Mutating a minibinder against an HK97 gp10 family phage protein

The target is an HK97 gp10 family phage protein, or possibly one domain of it.

Target sequence: MDTEGEFAPATAAAARERYAALGSTAQVVVREVAKAMAMDADEYDRRVTNGVIETARDALFASLLEVRVGSRTEYESWLAEEGYDETAVEEVGSEHVGNVVWHAAPTGAVVAATFQDERRAAVGTLRRQAFGRVYRDLVAGSGDDDEADADGGDDADSGPDER

Starting binder sequence: DEEEEDEDEDVLRLLRRLGRRNKETFLEVLIPIFMAIFGDDFFDDKEVRREIREIYKAIIKRLQ

The two are predicted to dock like this:
């Protein structure tokens, strides 16, 4: 069982703090891409929107996430040892595929995917899945832009059927 | 903006570590950024991946 990555936040607050801290990094990466493509200032102002910066921040955050890679036996043993039950797990892929990549989120969820041979692609895909399923709402949830979410004192549970 | 330049150097040091230690992870960061900026201009996945690799090389060289 192998571990890759630098970041496994224990709380939603830790995730939000890291996401906020990546704003400068996101801007630098976007600027370096623009420089490499020889973009002038007018083209930069036209093409580089806040959405582009946000896309960069999301990708950087996801790329830092700690993931574990192992056999299905190692994965199932890890779940049992850590105390996760089946309701906490969001797994994509066939249970008959022998390799698993997974991430334990601060919400108590485990996001997992199976793969046969292409570990590097599986790690990247899992990080994107974890960001989309767990972190996107988590890092944006403090904004209060959802006007009707008065009953949604949604803690960081992974309750997808929240009204 | 000079404060941004100082932060940029610290950030570039982080990116140099990320890009040198895990090239494929950094390439996967560059792909969505490139597509967000230029996706409408390119139709061929091979062309996009070639550009991403050239962008990676240019960034790593600049982060010397």
């Amino acid at each position: 069982m192998d571990t890759e990555g630098e970041f496994a936040p224990a709380t939603a607050a830790a995730a939000r703090e890291r996401y906020a801290a990546l704003g400068s990094t996101a801007q630098v990466v976007v600027r370096e891409v623009a420089k490499a493509m020889a973009m002038d200032a007018d083209e930069y102002d036209r093409r580089v929107t806040n959405g582009v910066i946000e896309t960069a921040r999301d990708a950087l955050f996801a790329s830092l996430l700690e993931v574990r890679v192992g056999s299905r036996t190692e994965y199932e043993s890890w779940l049992a040892e850590e105390g996760y039950d089946e309701t906490a797990v969001e797994e994509v892929g066939s249970e008959h595929v022998g390799n698993v990549v997974w991430h334990a989120a601060p919400t108590g969820a485990v996001v997992a995917a199976t793969f046969q041979d292409e570990r590097r692609a599986a790690v990247g895909t899992l990080r994107r899945q974890a960001f989309g399923r767990v972190y996107r709402d988590l890092v944006a949830g403090s904004g209060d832009d959802d006007e009707a979410d008065a009953d949604g004192g949604d803690d960081a549970d992974s309750g997808p059927d929240e009204r | 903006d000079e404060e941004e330049e100082d932060e940029d150097e610290d950030v570039l040091r982080l990116l140099r570590r990320l890009g040198r230690r895990n090239k494929e992870t950094f390439l996967e960061v560059l792909i969505p950024i490139f597509m967000a900026i230029f996706g409408d201009d390119f139709f061929d996945d091979k062309e996009v991946r070639r550009e991403i690799r050239e962008i990676y090389k240019a960034i790593i060289k600049r982060l010397q």

All structures and binding effects described here are predicted by computation, and none has been measured.

The first mutant of the binder is N22Y+P32D+I37M. Loop residue N22 grazes target E4, while on helix 2, P32 grazes target T55 and A59, and I37 lies against target R47 and V52. The combination is predicted to be beneficial and becomes the incumbent, the design that further mutants build on and are compared with. Y22 rests on target E6, and D32 forms a salt bridge with target R128. M37 keeps a backbone hydrogen bond to target R47 and nestles among target V30, V33, M39 and V52, a hydrophobic patch that probably suits its flexible side chain. Any of the three mutations could contribute.

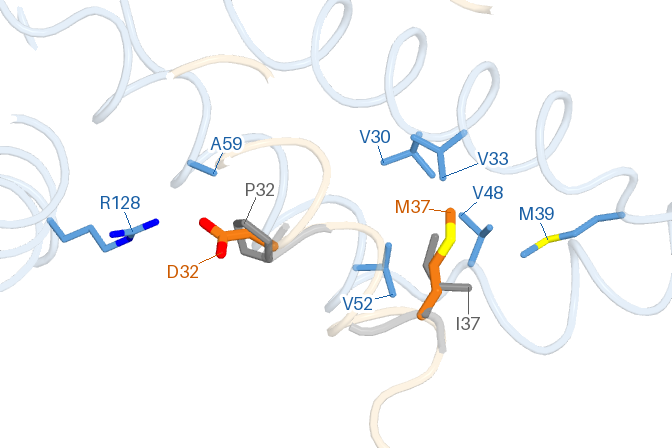
I37M and P32D near target V30, V33, M39, V52 and R128, with old side chains in gray, new ones in orange and target residues in blue. Only one of the repeated predictions is pictured each time, with dashes for its possible hydrogen bonds; the discussion ignores those that don't recur across predictions.

In V11N+D41E+E51Y, helix 1 residue V11 starts against target S24, T25 and V28, loop residue D41 pairs with target R47, and helix 3 residue E51 brushes target M37. Predicted affinity is essentially unchanged, so the incumbent stays. N11 hydrogen-bonds to target S24 and T25 but leaves V28, perhaps an even trade. E41 preserves the salt bridge, and Y51 leans on target M37.

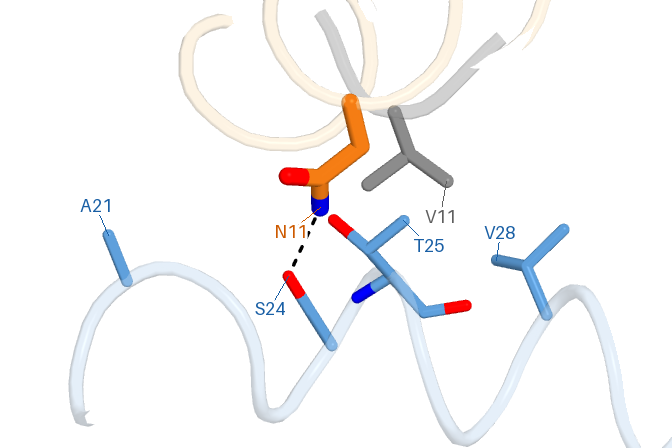
V11N beside target S24, T25 and V28.

E7Q+V29Y+R62D alters E7, hydrogen-bonded to target S24; V29, seated on target A59 and L60; and R62, paired with target E32. Predicted affinity decreases sharply, and no reliable binding mode emerges. Tyrosine may be too large for valine's seat, and aspartate would face a like charge.

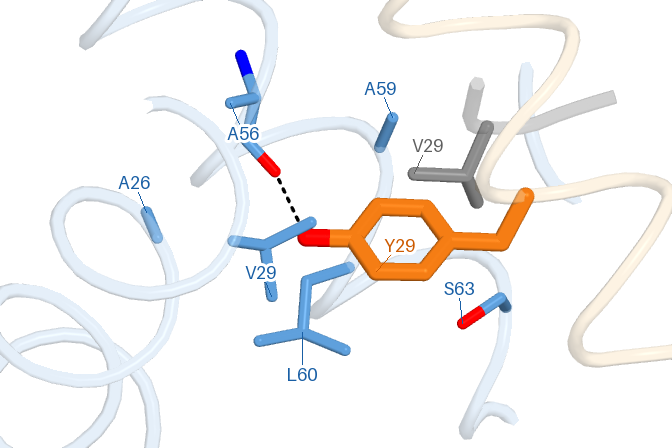
V29Y near target A56, A59, L60 and S63.

L15F+Y22N+I59S+R62Y touches all three helices and a loop. L15 contacts target T25 and V29, Y22 meets target E6, and I59 and R62 both meet target E32. The set is predicted to be strongly deleterious, with the binder's placement uncertain. Removing the R62 charge and shrinking two packing residues are plausible costs that cannot be separated here.

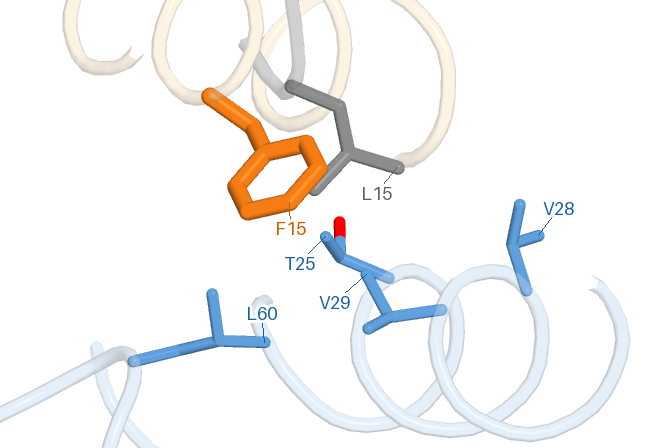
L15F near target T25, V28, V29 and L60.

L15F returns in L15F+T25S+V29I, where binder T25 begins against target S63, and V29 against target A59 and L60. A large decrease in affinity is predicted. F15 moves from target T25 toward E32, S25 barely reaches target S63, and I29 adds a contact with it. Binder E7 and V11 both lose target S24, suggesting that added bulk displaces helix 1.

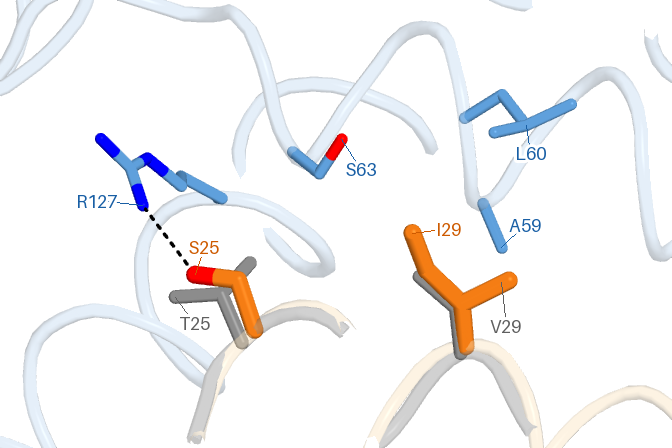
V29I and T25S near target A59, L60, S63 and R127.

F34I+A36F+I55K changes F34, which touches target M37; A36, which faces target V52 and T55; and I55, which sits among target V33, A36 and M37. It is predicted to be highly deleterious and cannot be placed with confidence. A ring may not fit where alanine does, and lysine would bring charge into a nonpolar patch.

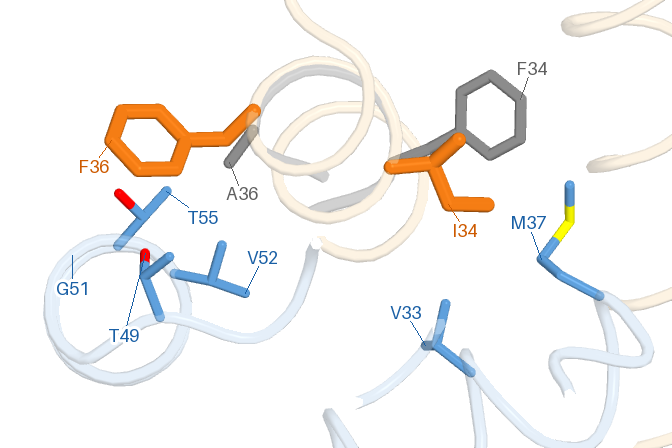
A36F and F34I near target V33, M37, V52 and T55.

Next comes E24N+T25E+F38Y+E51L. Binder E24 lies against target R120, T25 against target S63, and F38 against target M37, M39 and R47, while E51 skims target M37. Predicted affinity increases, and this mutant is the new incumbent. E25 forms salt bridges with target R120 and R127, which probably outweigh the nearby negative charge of target E4. Y38 keeps the old ring's partners, whereas N24 and L51 touch little or nothing. Binder Y22 also gains a hydrogen bond to target E6 and a contact with target L64.

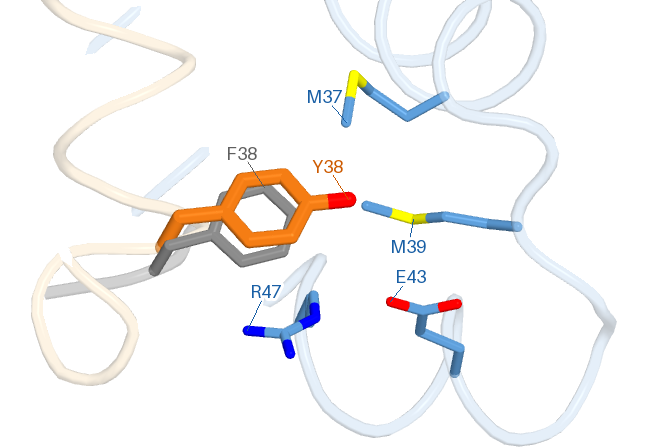
F38Y beside target M37, M39, E43 and R47.

D1V+Y22I+I33L replaces D1, which has no lasting contact, along with that Y22 and with I33, lodged among target V29, V30, V33 and A56. Predicted affinity decreases steeply. L33 retains these partners and adds target V52, but I22 makes no stable contact, and binder E7 and F26 lose their hold on the target. Loss of the tyrosine's ring and hydroxyl is a likely cause, though leucine's different branching may also matter.

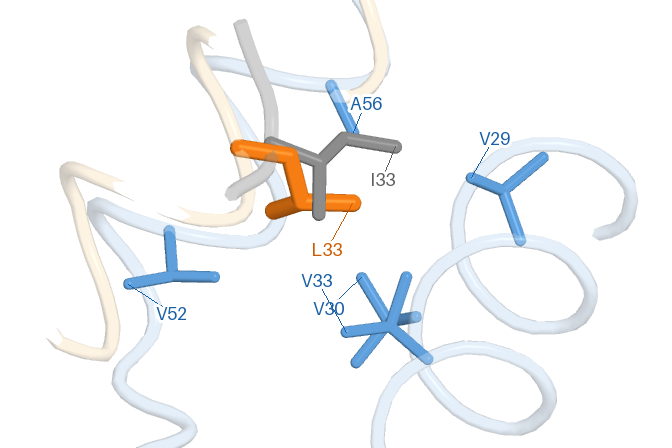
I33L among target V29, V30, V33, V52 and A56.

E25S+I33Q+A36K+M37R falls entirely on helix 2, at the glutamate bridging target R120 and R127 and at three residues covering the target's valines. The predicted effect is severely deleterious, and no trustworthy complex forms. Burying polar and charged groups against hydrocarbon is probably costly, as is giving up the salt bridges.

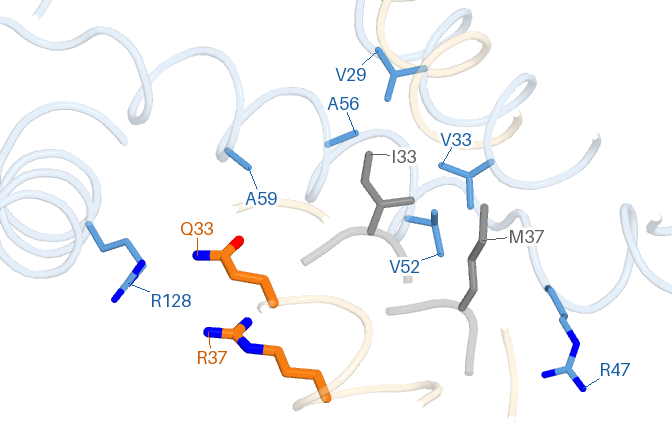
M37R and I33Q, overlaid on the incumbent's pose, near target V29, V33, R47, V52 and A56.

In L18V+E25R+M37Y, L18 starts on target L64, E25 by the target arginines, and M37 in its patch around target V33 and M39. Affinity is predicted to decrease greatly, with the binding geometry unresolved. R25 would put positive charge beside positive charge, and a rigid tyrosine may not follow methionine's path.

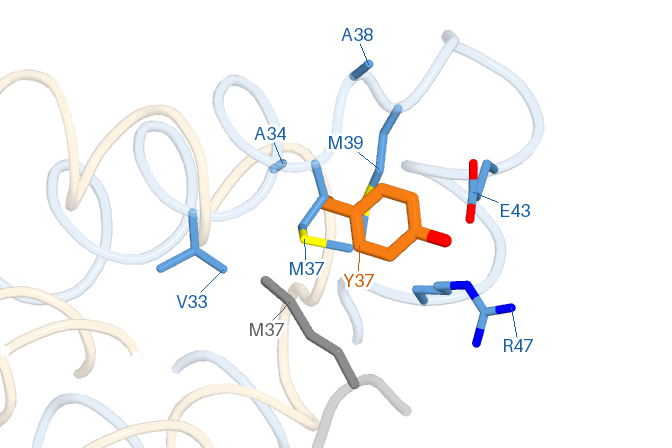
M37Y, overlaid on the incumbent's pose, near target V33, A34, M39 and R47.

V11A+L12K+A58I changes V11, still against target S24, T25 and V28; L12, which has no steady partner; and helix 3 residue A58, just short of packing against target A36. The mutant is predicted to be beneficial and takes over as incumbent. I58 now packs there, A11 keeps target T25 and V28, and K12 grazes V28. Although binder E7 loses target S24, D8 regains a salt bridge to target R31, L15 reaches target V28, and I59 reaches target V33. The smaller alanine may let helix 1 settle while isoleucine fills a gap.

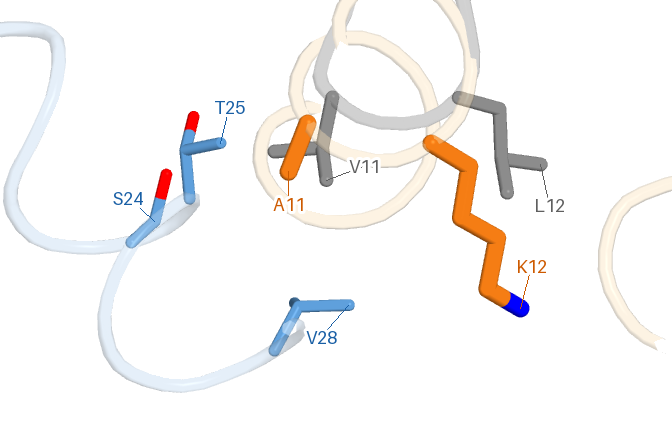
V11A and L12K near target S24, T25 and V28.

For L14Y+R17Y+F26M, the starting points are L14, loosely near target R18, L22, T25 and L64; R17, paired with target E6; and F26, on target V29. The change is predicted to be neutral and is not kept. Y14 remains loose, Y17 packs against and hydrogen-bonds to target E6, and M26 switches to target L60. The new contacts seem to substitute for the old.

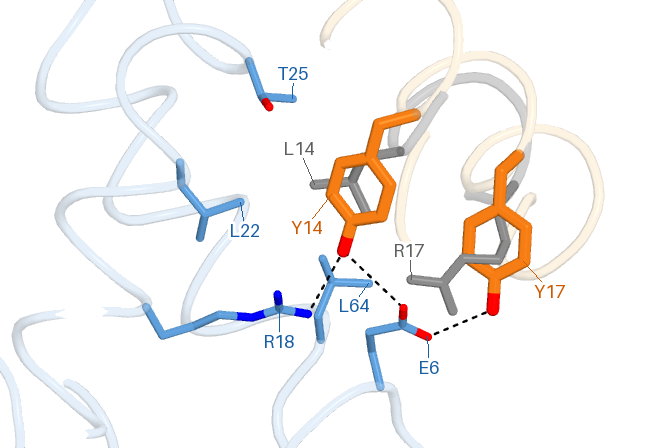
L14Y and R17Y near target E6, R18, L22, T25 and L64.

I33L+F34L+D41G revisits I33 among the target valines, F34 on target M37, and D41 opposite target R47. Predicted affinity decreases heavily, leaving the pose in doubt. Glycine cannot supply the salt bridge, and a second setback involving L33 hints that isoleucine's shape matters.

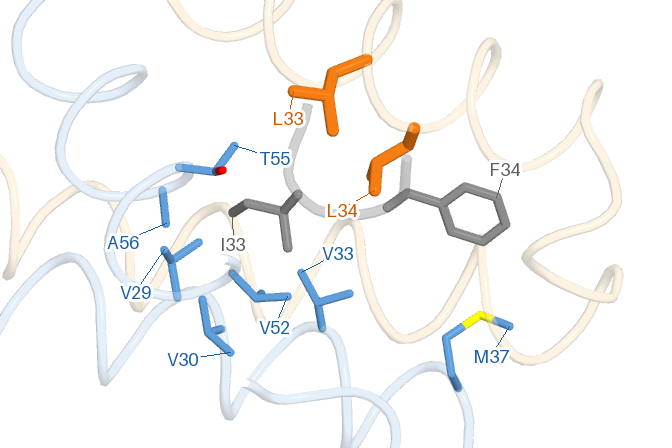
I33L and F34L, overlaid on the incumbent's pose, near target V29, V30, V33, M37 and A56.

E25H+L30A+I58L acts on E25, which bridges target R120 and R127; L30, at the edge of target V29 and V33; and I58, on target A36. It is predicted to be strongly deleterious. H25 hydrogen-bonds to the backbone of target S63 but forms neither salt bridge, a probable cost. A30 loses contact, L58 shifts to target E32, and binder I33 slips off target V29 and V30.

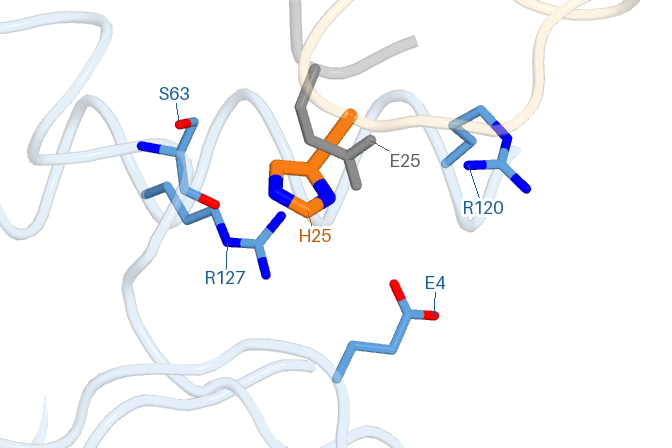
E25H near target E4, S63, R120 and R127.

N24E+E25Q+L30Y alters the same E25 and L30, together with N24, which rests on target R120. Here too, predicted affinity decreases sharply. Q25 manages only a hydrogen bond to target R127, and E24 touches target R120 without a salt bridge. Y30 packs against target V29 and V33, but binder F26 and I55 lose those respective contacts. Since glutamine nearly matches glutamate in shape, the result suggests that charge matters at position 25.

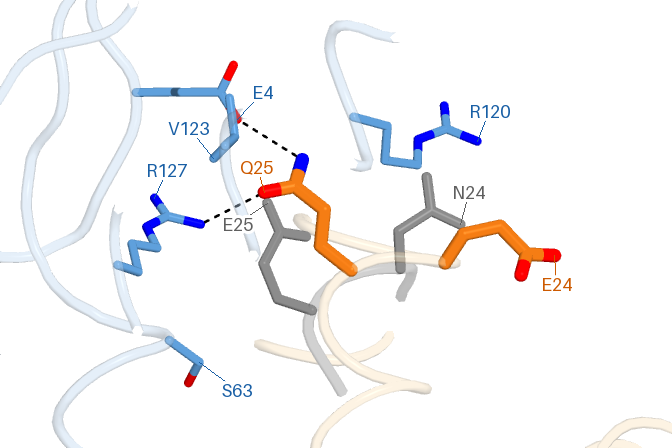
E25Q and N24E near target E4, S63, R120 and R127.

D8V+K12I+M37Q replaces D8, the partner of target R31; K12, lightly touching target V28; and M37, among target V30, V33, M39 and V52. The computed effect is very deleterious, with no dependable pose. Valine forfeits a salt bridge, and glutamine's polar amide probably suits the patch poorly despite its methionine-like length.

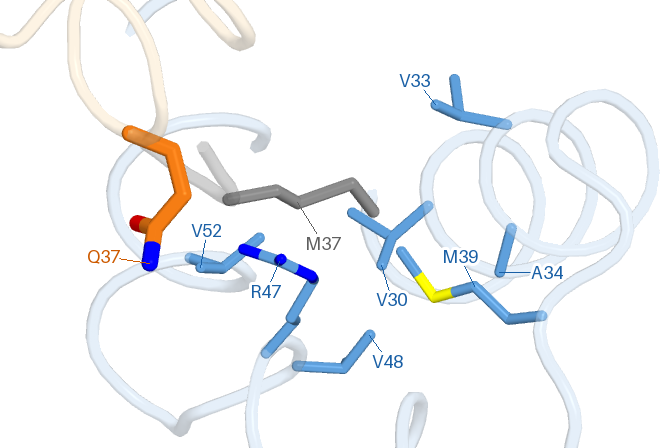
M37Q, overlaid on the incumbent's pose, near target V30, V33, M39, R47 and V52.

In A11P+K23P+N24Y+F34L, A11 begins on target T25 and V28, K23 has no stable contact, N24 meets target R120, and F34 meets target M37. Predicted affinity decreases, though less drastically. The mutated positions keep their partners, but binder D8 loses target R31 and I55 loses target V33. Proline lacks the backbone NH that helices rely on, so slight distortion is a possible explanation.

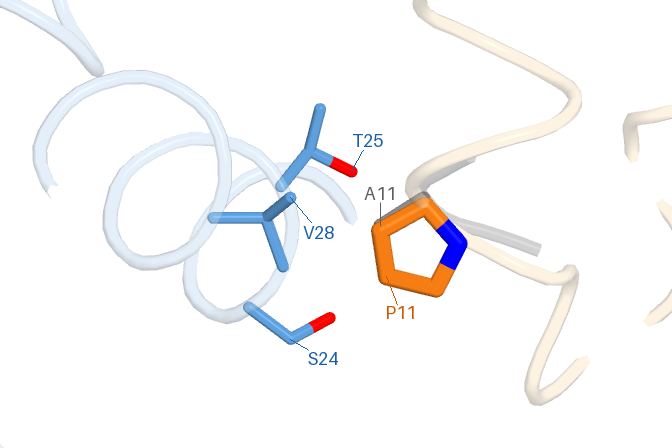
A11P beside target S24, T25 and V28.

K12H+L18M+F26V+L30R changes K12 near target V28, L18 on target L64, F26 on target V29, and L30 bordering target V29 and V33. The mutant is predicted to be severely deleterious, and its position on the target is uncertain. Valine may lack the reach of phenylalanine or methionine, while arginine would carry charge to a hydrophobic surface.

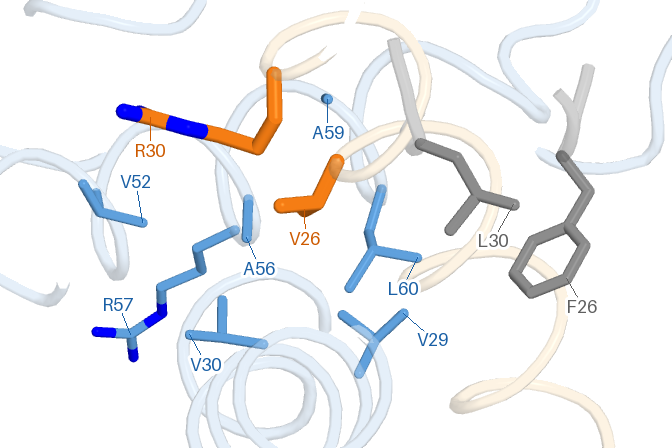
L30R and F26V, overlaid on the incumbent's pose, near target V29, V30, A56 and L60.

The best design overall is therefore the incumbent carrying N22Y+P32D+I37M, E24N+T25E+F38Y+E51L and V11A+L12K+A58I. Its interface is modelled with confidence, and its predicted affinity is far above that of the starting binder.

Final binder sequence: DEEEEDEDEDAKRLLRRLGRRYKNEFLEVLIDIFMAMYGDDFFDDKEVRRLIREIYKIIIKRLQ

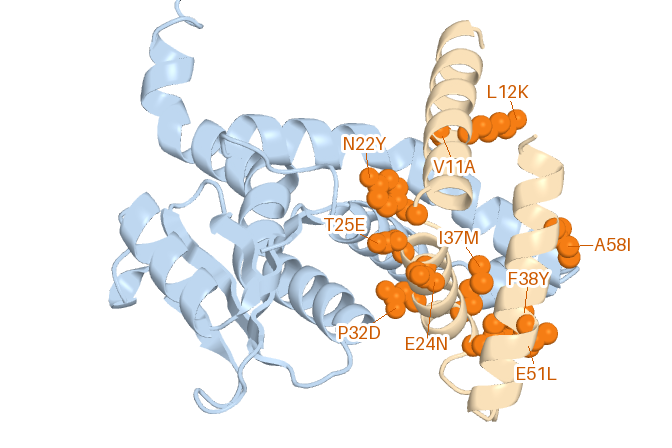
The final complex, with the target in pale blue, the binder in pale orange and side chains that differ from the start as orange spheres.

Because mutations came in groups, preferences at single positions remain inferences. The predictions favor a closely fitted hydrophobic center on binder helix 2: V29 against target A59 and L60, I33 and a flexible M37 among the target valines, a small A36, and rings at 34 and 38 over target M37. Binder L15, L18, I55, I58 and I59 extend this packing, with room for alanine at 11, and Y22 offers a ring and hydroxyl to target E6.

Around that center, the predictions favor complementary charge. Binder E25 faces target R120 and R127, E28 and D32 face target R128, D8 faces target R31, and an acid at 41 faces target R47, while binder R62 answers target E32. They disfavor removing the charge at 25 or 62, adding bulk at 15, 29 or 36, placing polar groups at 33, 37 or 55, and introducing proline at 11 and 23 together.